# Nanobody mutations against UPF0235 protein TK0768

Target, TK0768 from Thermococcaceae: MKFIKETKEGVLIMIYVQPKAKKNAIEGVDGWRGRLKVRIAAPPVEGKANKEVVKFFSKLLGAEVNIVRGETSREKDLLVKGLSVEEVRKKLGV

Starting nanobody: EVQLVESGGGLVQPGRSLTLSCAASGFPIRLFVMGWYRQAPGKQRELVAAINDDGTFYADSVKGRFTISRDNAKNSIYLQMNSLRPEDTALYYCAAREMSIPGREYWGQGTQVTVSS

Predicted starting complex, target first:
């Protein structure tokens, strides 16, 4: 099951967000959803959780990260610019 | 009308094999994530295996023993269960998930697998 894909606009990362965490962390793979499970240290208010998601991944990848799908859902697609799929996998530890 | 109908469950001895089948109607399975869940008495339902166009997923407890497959022409999925153990005893459910966000889930009634001497 693939959760990191190359696209014309950059690298797509498909995630499943669990808010209200004590700290941000990548937890593993959700095999049923085909998404990377991510704990986010923010309340389940969409604006706050989304900002924390973008901040966490931008810092971790050292690259521009945007939510391009699922802004109002725990299931989100992130677009990363300026990195290859291989570079993204290395920086995420996957 | 969406329906998922499981079959192939039964009573088997440890070390033997079974094949579960799930016939889907009302949707083309190639457009869905298809999977098998199981629930043993007193336990939470757990994902056993899943399949879509991108590949497969297996729970660690069944890797190397169980194989999920699909036949798009028959609109069906299968679970080949080899080297069965008493701890595989459970009610096995066929499940489908839409790939949309959010994705709706559909469930079968389940088929019982009992592994006992």
């Amino acid at each position: 099951m693939k959760f990191i894909k190359e696209t014309k606009e950059g690298v797509l990362i498909m995630i499943y967000v669990q808010p209200k965490a004590k700290k941000n962390a990548i937890e593993g793979v959700d095999g049923w959803r085909g998404r990377l499970k991510v704990r986010i240290a923010a309340p389940p208010v969409e604006g706050k959780a989304n900002k924390e998601v973008v901040k966490f991944f931008s810092k971790l990848l050292g690259a521009e990260v945007n939510i391009v799908r699922g802004e109002t859902s725990r299931e989100k697609d992130l677009l990363v610019k300026g990195l290859s799929v291989e570079e993204v996998r290395k920086k995420l530890g996957v | 009308e969406v329906q998922l109908v499981e079959s192939g469950g039964g009573l088997v001895q440890p070390g033997r094999s079974l094949t579960l089948s799930c016939a889907a109607s009302g949707f083309p399975i190639r457009l869905f994530v298809m999977g098998w869940y199981r629930q043993a008495p007193g336990k939470q339902r757990e994902l056993v295996a899943a399949i879509n166009d991108d590949g497969t997923f297996y729970a660690d407890s069944v890797k190397g023993r169980f194989t999920i497959s699909r036949d798009n022409a028959k609109n069906s999925i299968y679970l080949q269960m080899n080297s069965l153990r008493p701890e595989d005893t459970a009610l096995y459910y066929c499940a489908a998930r839409e790939m949309s966000i959010p994705g709706r889930e559909y469930w079968g009634q389940g088929t019982q697998v009992t592994v006992s001497s």

The site centres on a target loop carrying Gly31, Trp32 and Arg33. The nanobody surrounds Trp32 with residues from its framework and all three binding loops (CDR1 to CDR3). CDR2 also reaches target Met1 and Lys5, while CDR3 reaches target strand residues Arg69 and Glu75. Numbering is sequential along each chain.

Nothing here is measured in a laboratory: structures and outcomes are both computed predictions. Each round compares one nanobody mutation with the reference, the best design so far.

## Round 1

Does the asparagine 52 to tryptophan variant bind less well than the reference?

Result: Yes, it is predicted to bind far less well. In CDR2, Asn52 rests against target Met1. With tryptophan, no reliable complex emerges, suggesting that the double ring is too bulky here.

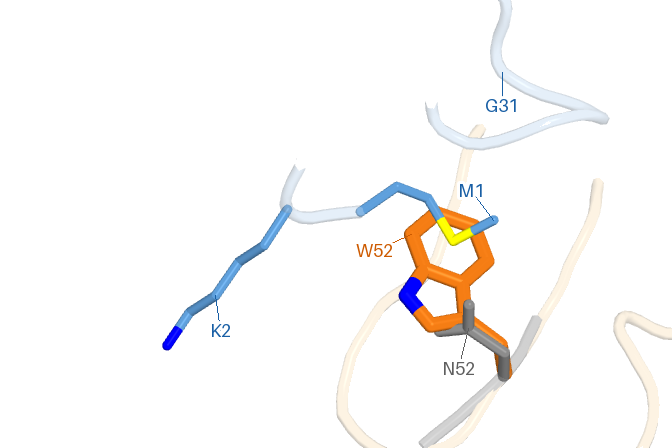
Asparagine 52 to tryptophan near target Met1, Lys2 and Gly31, with the old side chain gray, the new one orange and target residues blue. The close-ups each come from a single predicted structure, whose polar contacts are dashed; the text goes by what most predictions agree on, which may be fewer bonds.

## Round 2

Is it true that mutating glycine 35 to histidine leaves binding unaffected?

Result: No, predicted binding drops sharply. Gly35 in CDR1 only grazes target Trp32, yet the histidine variant cannot be placed with confidence. Lacking a side chain, glycine probably leaves room for the target's ring.

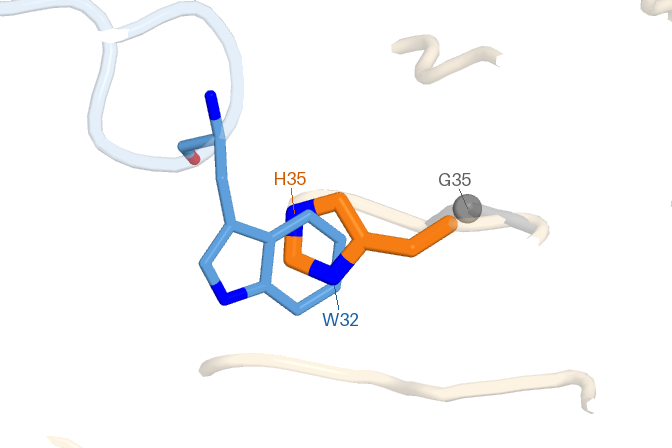
Glycine 35 to histidine, beside target Trp32.

## Round 3

Is the valine 33 to leucine variant predicted to bind more strongly?

Result: No, it is predicted to bind much more weakly. Val33 in CDR1 lies against target Trp32. Leucine leaves the docking uncertain, perhaps because it is longer and branches farther from the backbone.

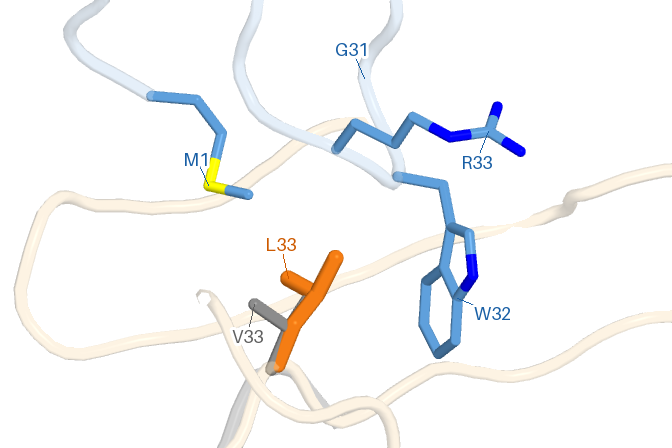
Valine 33 to leucine, with target Gly31, Trp32 and Arg33.

## Round 4

True or false: the phenylalanine 57 to arginine variant binds less tightly than the reference.

Result: True, by a wide predicted margin. Phe57 in CDR2 covers target Gly31, whereas the arginine variant finds no convincing fit. A flat ring likely suits glycine's exposed backbone better than a flexible, charged chain does.

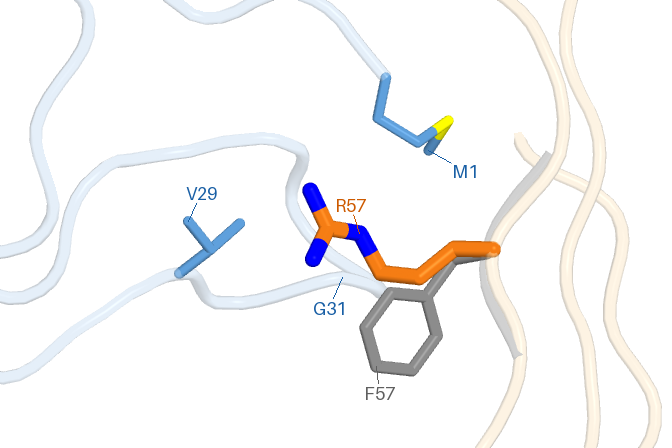
Phenylalanine 57 to arginine, near target Met1, Val29 and Gly31.

## Round 5

Is alanine 95 to serine a gain, a loss or neutral for binding?

Result: A predicted loss. Ala95 in CDR3 touches target Trp32, and serine makes the arrangement unreliable. Burying a hydroxyl without a hydrogen-bond partner may be the cost.

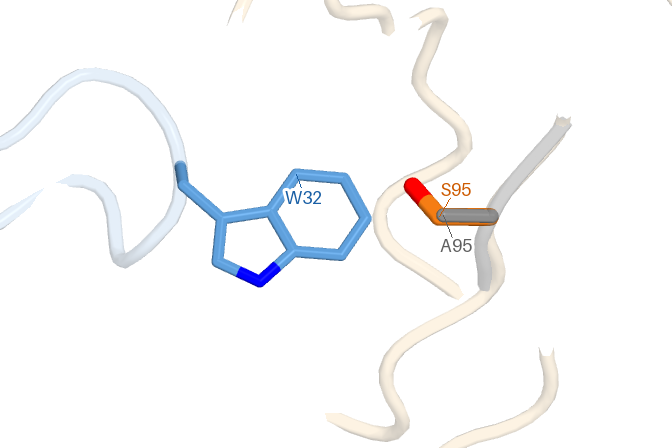
Alanine 95 to serine, beside target Trp32.

## Round 6

Does the asparagine 52 to isoleucine variant bind less well than the reference?

Result: Yes, modelled binding is far weaker. No dependable interface replaces the one in which Asn52 meets target Met1. Both hydrophobic replacements fare badly, so asparagine's compact shape or polarity may matter.

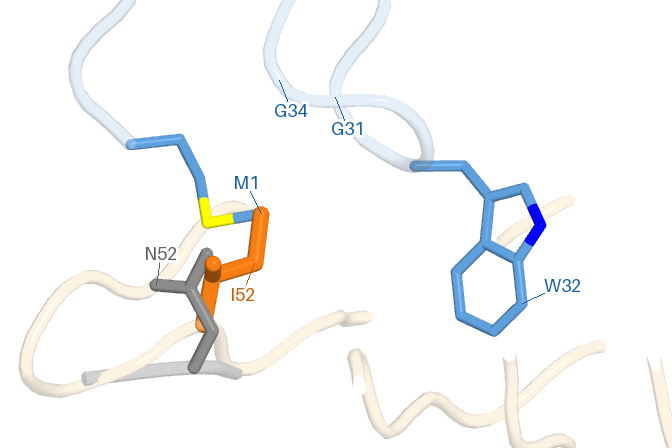
Asparagine 52 to isoleucine, near target Met1, Gly31 and Trp32.

## Round 7

Is it true that mutating aspartate 53 to serine leaves binding unaffected?

Result: Yes, predicted binding is essentially unchanged. Neither residue at this CDR2 position makes lasting contact with the target, which probably explains the tolerance. The reference keeps Asp53.

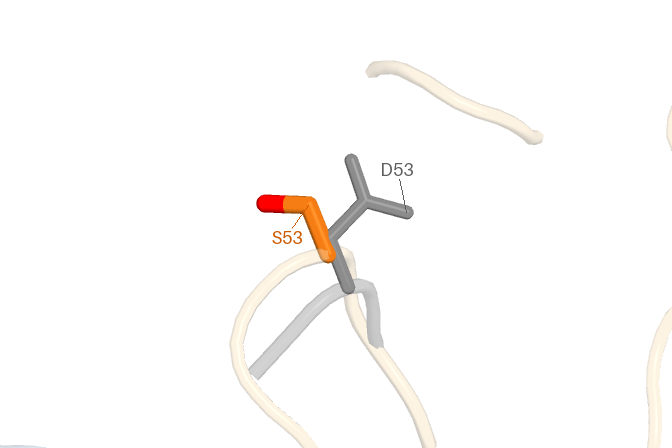
Aspartate 53 to serine, with no target residue close enough to show.

## Round 8

Is the arginine 97 to leucine variant predicted to bind more strongly?

Result: No, weaker binding is expected. Arg97 in CDR3 leans on target Trp32 and forms a salt bridge with target Glu75, despite the nearby positive charge of target Arg33. Leucine gives no trustworthy complex, plausibly because it cannot form that bridge.

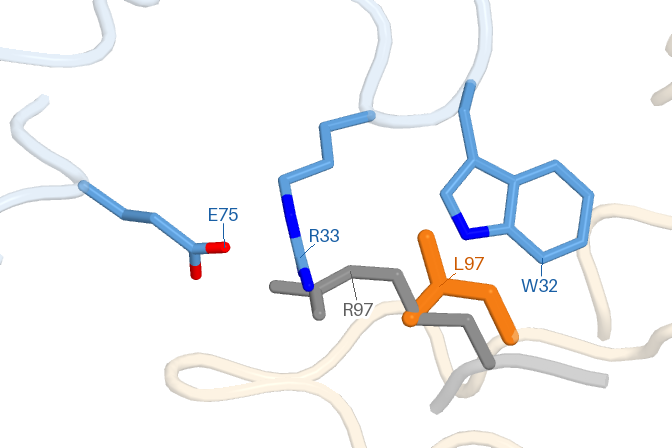
Arginine 97 to leucine, with target Trp32, Arg33 and Glu75.

## Round 9

True or false: the glycine 55 to leucine variant binds less tightly than the reference.

Result: True, computed binding falls steeply. Gly55 in CDR2 merely brushes target Met1, and the variant's placement is uncertain. So slight a contact does not explain the loss; the loop may need glycine's backbone flexibility.

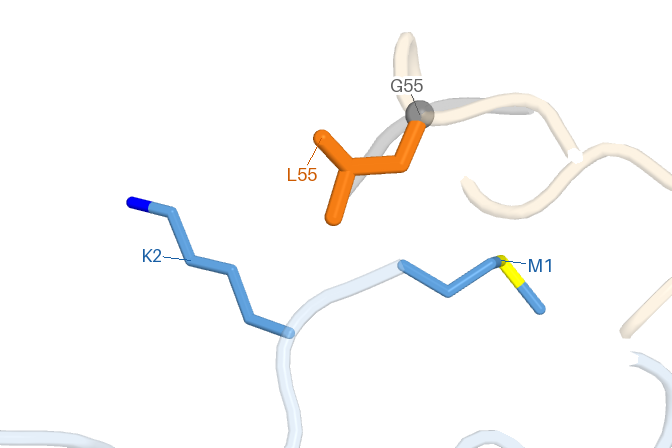
Glycine 55 to leucine, near target Met1 and Lys2.

## Round 10

Is alanine 95 to leucine a gain, a loss or neutral for binding?

Result: A large predicted loss. Alanine's methyl group already reaches target Trp32, and leucine yields no credible fit. Although still nonpolar, it probably crowds the ring.

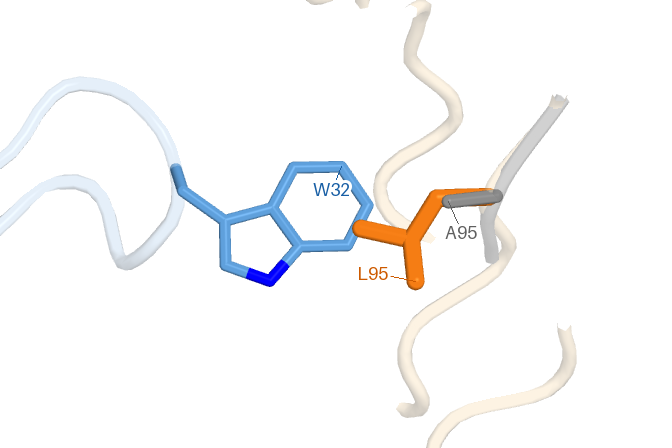
Alanine 95 to leucine, beside target Trp32.

## Round 11

Does the phenylalanine 57 to asparagine variant bind less well than the reference?

Result: Yes, it is expected to bind far less well. Without the ring over target Gly31, docking is again doubtful. Long and short polar replacements both lose, suggesting that the broad nonpolar face matters.

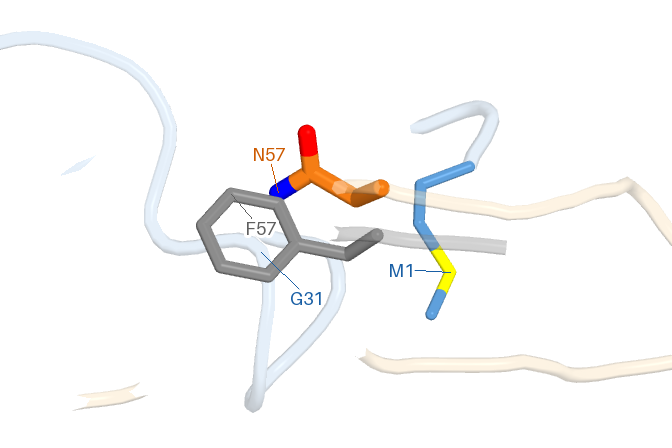
Phenylalanine 57 to asparagine, near target Met1 and Gly31.

## Round 12

Is it true that mutating valine 33 to phenylalanine leaves binding unaffected?

Result: No, predicted binding drops greatly. An aromatic ring could in principle stack on target Trp32, but valine's contact gives way to an unreliable complex. As with leucine, space seems to be limiting.

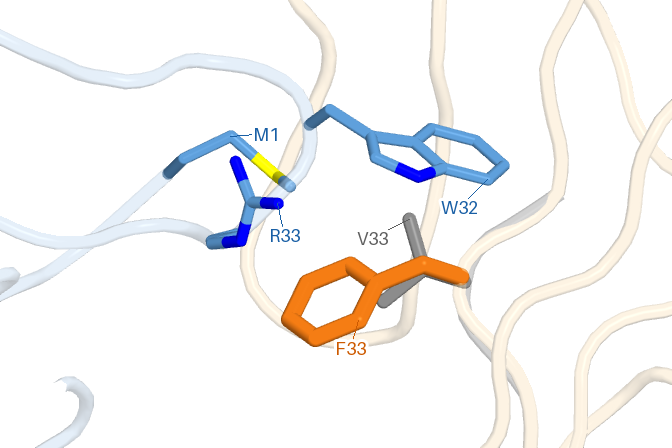
Valine 33 to phenylalanine, with target Met1, Trp32 and Arg33.

## Round 13

Is the valine 33 to threonine variant predicted to bind more strongly?

Result: Yes, modelled binding improves, and this variant becomes the reference. Threonine keeps valine's branched shape and its contact with target Trp32, while trading a methyl for a hydroxyl. The unchanged contact does not explain the gain.

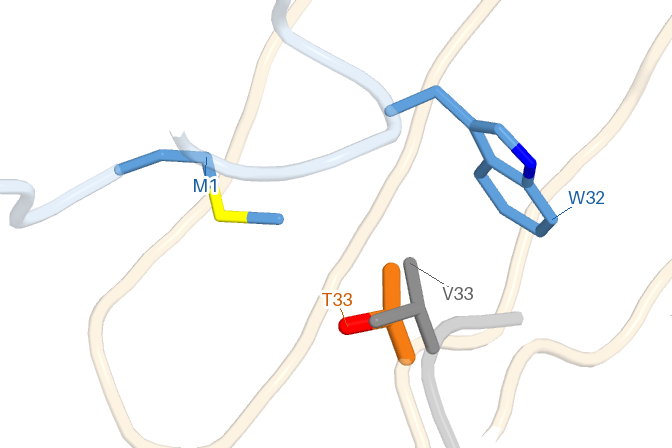
Valine 33 to threonine, with target Met1 and Trp32.

## Round 14

True or false: the threonine 33 to asparagine variant binds less tightly than the reference.

Result: True, predicted binding is much weaker. Thr33 sits against target Trp32, while the asparagine variant has no well-defined placement. Polarity alone seems insufficient: the position appears to favor the small, beta-branched shape of valine and threonine.

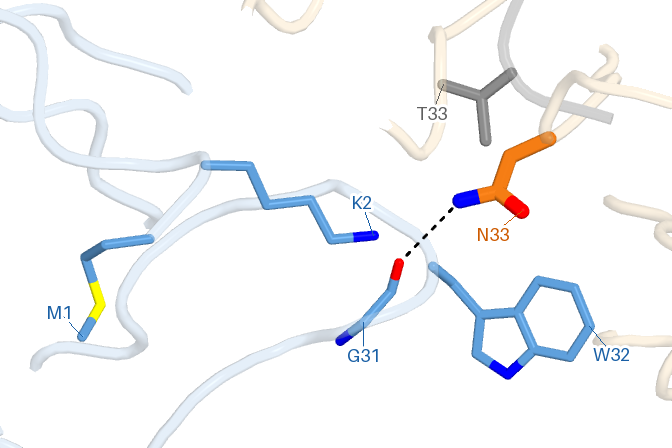
Threonine 33 to asparagine, near target Met1, Gly31 and Trp32.

## Round 15

Is alanine 95 to tyrosine a gain, a loss or neutral for binding?

Result: A predicted loss. The nanobody docks differently, and Tyr95 only skims target Arg33 instead of meeting target Trp32. The large ring presumably cannot fit the original arrangement.

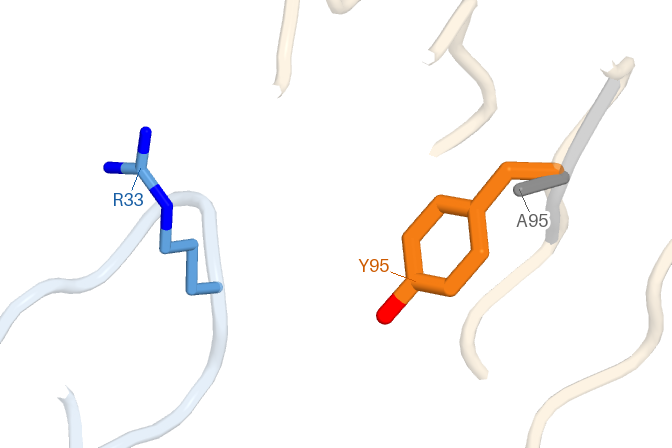
Alanine 95 to tyrosine, beside target Arg33.

## Round 16

Does the arginine 97 to valine variant bind less well than the reference?

Result: Yes, computed binding is far weaker. In this reference, Arg97 lies against target Trp32 and Arg33 and pairs with target Glu75. Valine leaves the complex unresolved, probably because, like leucine, it lacks arginine's reach and charge.

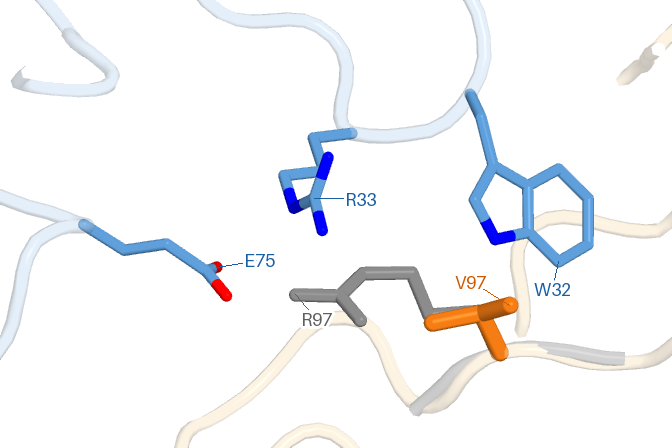
Arginine 97 to valine, with target Trp32, Arg33 and Glu75.

## Round 17

Is it true that mutating glutamate 105 to aspartate leaves binding unaffected?

Result: No, predicted binding rises, and Asp105 joins Thr33 in the reference. At this CDR3 position, both acids touch target Trp32 and hydrogen-bond to it. The contacts do not separate them, though the shorter chain may lose less freedom on binding.

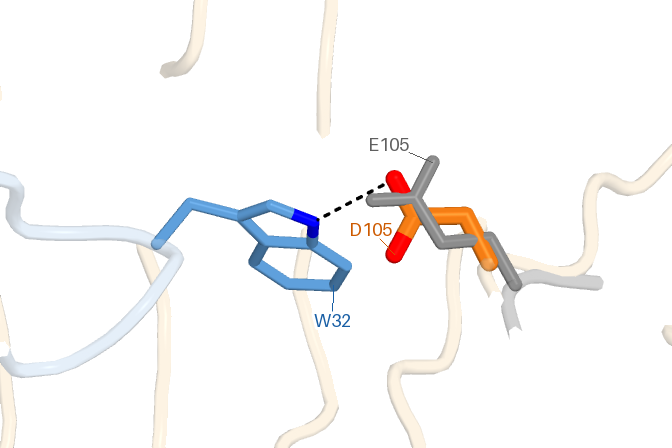
Glutamate 105 to aspartate, beside target Trp32.

## Round 18

Is the aspartate 105 to lysine variant predicted to bind more strongly?

Result: No, far weaker binding is expected. Asp105 hydrogen-bonds to target Trp32, whereas lysine gives no convincing complex. A likely cause is that its positively charged amine cannot accept a hydrogen bond.

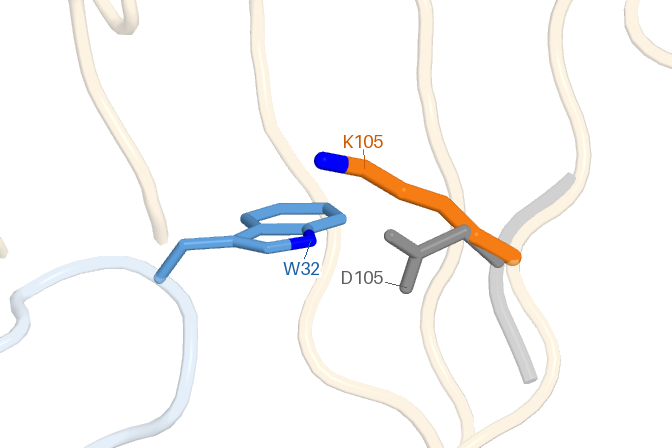
Aspartate 105 to lysine, beside target Trp32.

## Round 19

True or false: the proline 102 to aspartate variant binds less tightly than the reference.

Result: False; it is predicted to bind more tightly and becomes the reference. Pro102 in CDR3 scarcely reaches target Ser73 and Glu75. Aspartate adds a hydrogen bond to Ser73 and a backbone hydrogen bond to Glu75, which apparently outweigh repulsion between the two nearby acids.

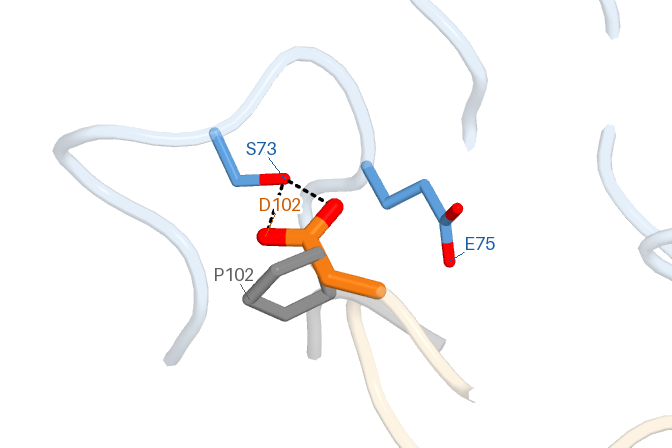
Proline 102 to aspartate, with target Ser73 and Glu75.

## What this target wants from a binder

The best design overall combines valine 33 to threonine, proline 102 to aspartate and glutamate 105 to aspartate. Its interface is confidently modelled, and its predicted binding is far better than the starting nanobody's.

Final nanobody: EVQLVESGGGLVQPGRSLTLSCAASGFPIRLFTMGWYRQAPGKQRELVAAINDDGTFYADSVKGRFTISRDNAKNSIYLQMNSLRPEDTALYYCAAREMSIDGRDYWGQGTQVTVSS

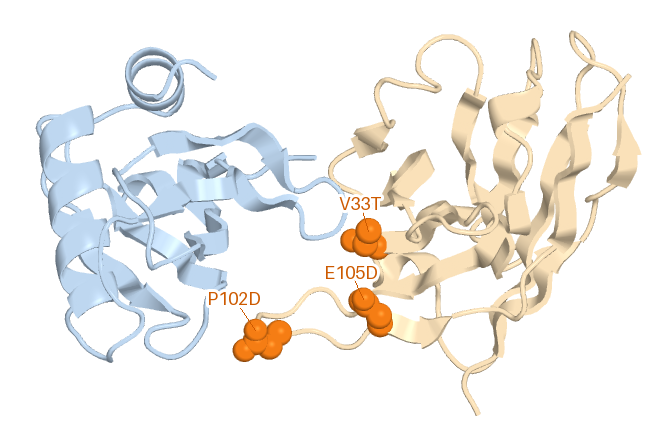
The final complex, with the target pale blue, the nanobody pale orange and side chains that differ from the start as orange spheres.

The predictions favor a close-fitting pocket for target Trp32. On the nanobody, this means a small, beta-branched residue at 33, preferably threonine, with glycine at 35, alanine at 95 and an acid at 105, preferably aspartate. Nanobody Tyr37, Leu47 and Ala50 also line the pocket, though no round tests them.

Around the pocket, the favored nanobody residues are aromatic Phe57 over target Gly31, compact Asn52 and Gly55 near target Met1, long, positive Arg97 bridging to target Glu75, and Asp102 hydrogen-bonding to target Ser73 and Glu75. Nanobody Asp54 pairs with target Lys5, and nanobody Ile101 rests on target Arg69 and Glu75; both are untested.

The predictions argue against adding bulk around target Trp32 or Met1, making nanobody position 57 or 95 polar, replacing Arg97 with a shorter nonpolar residue, or reversing the charge at 105. They favor conservative changes within the pocket and added hydrogen bonds beside it.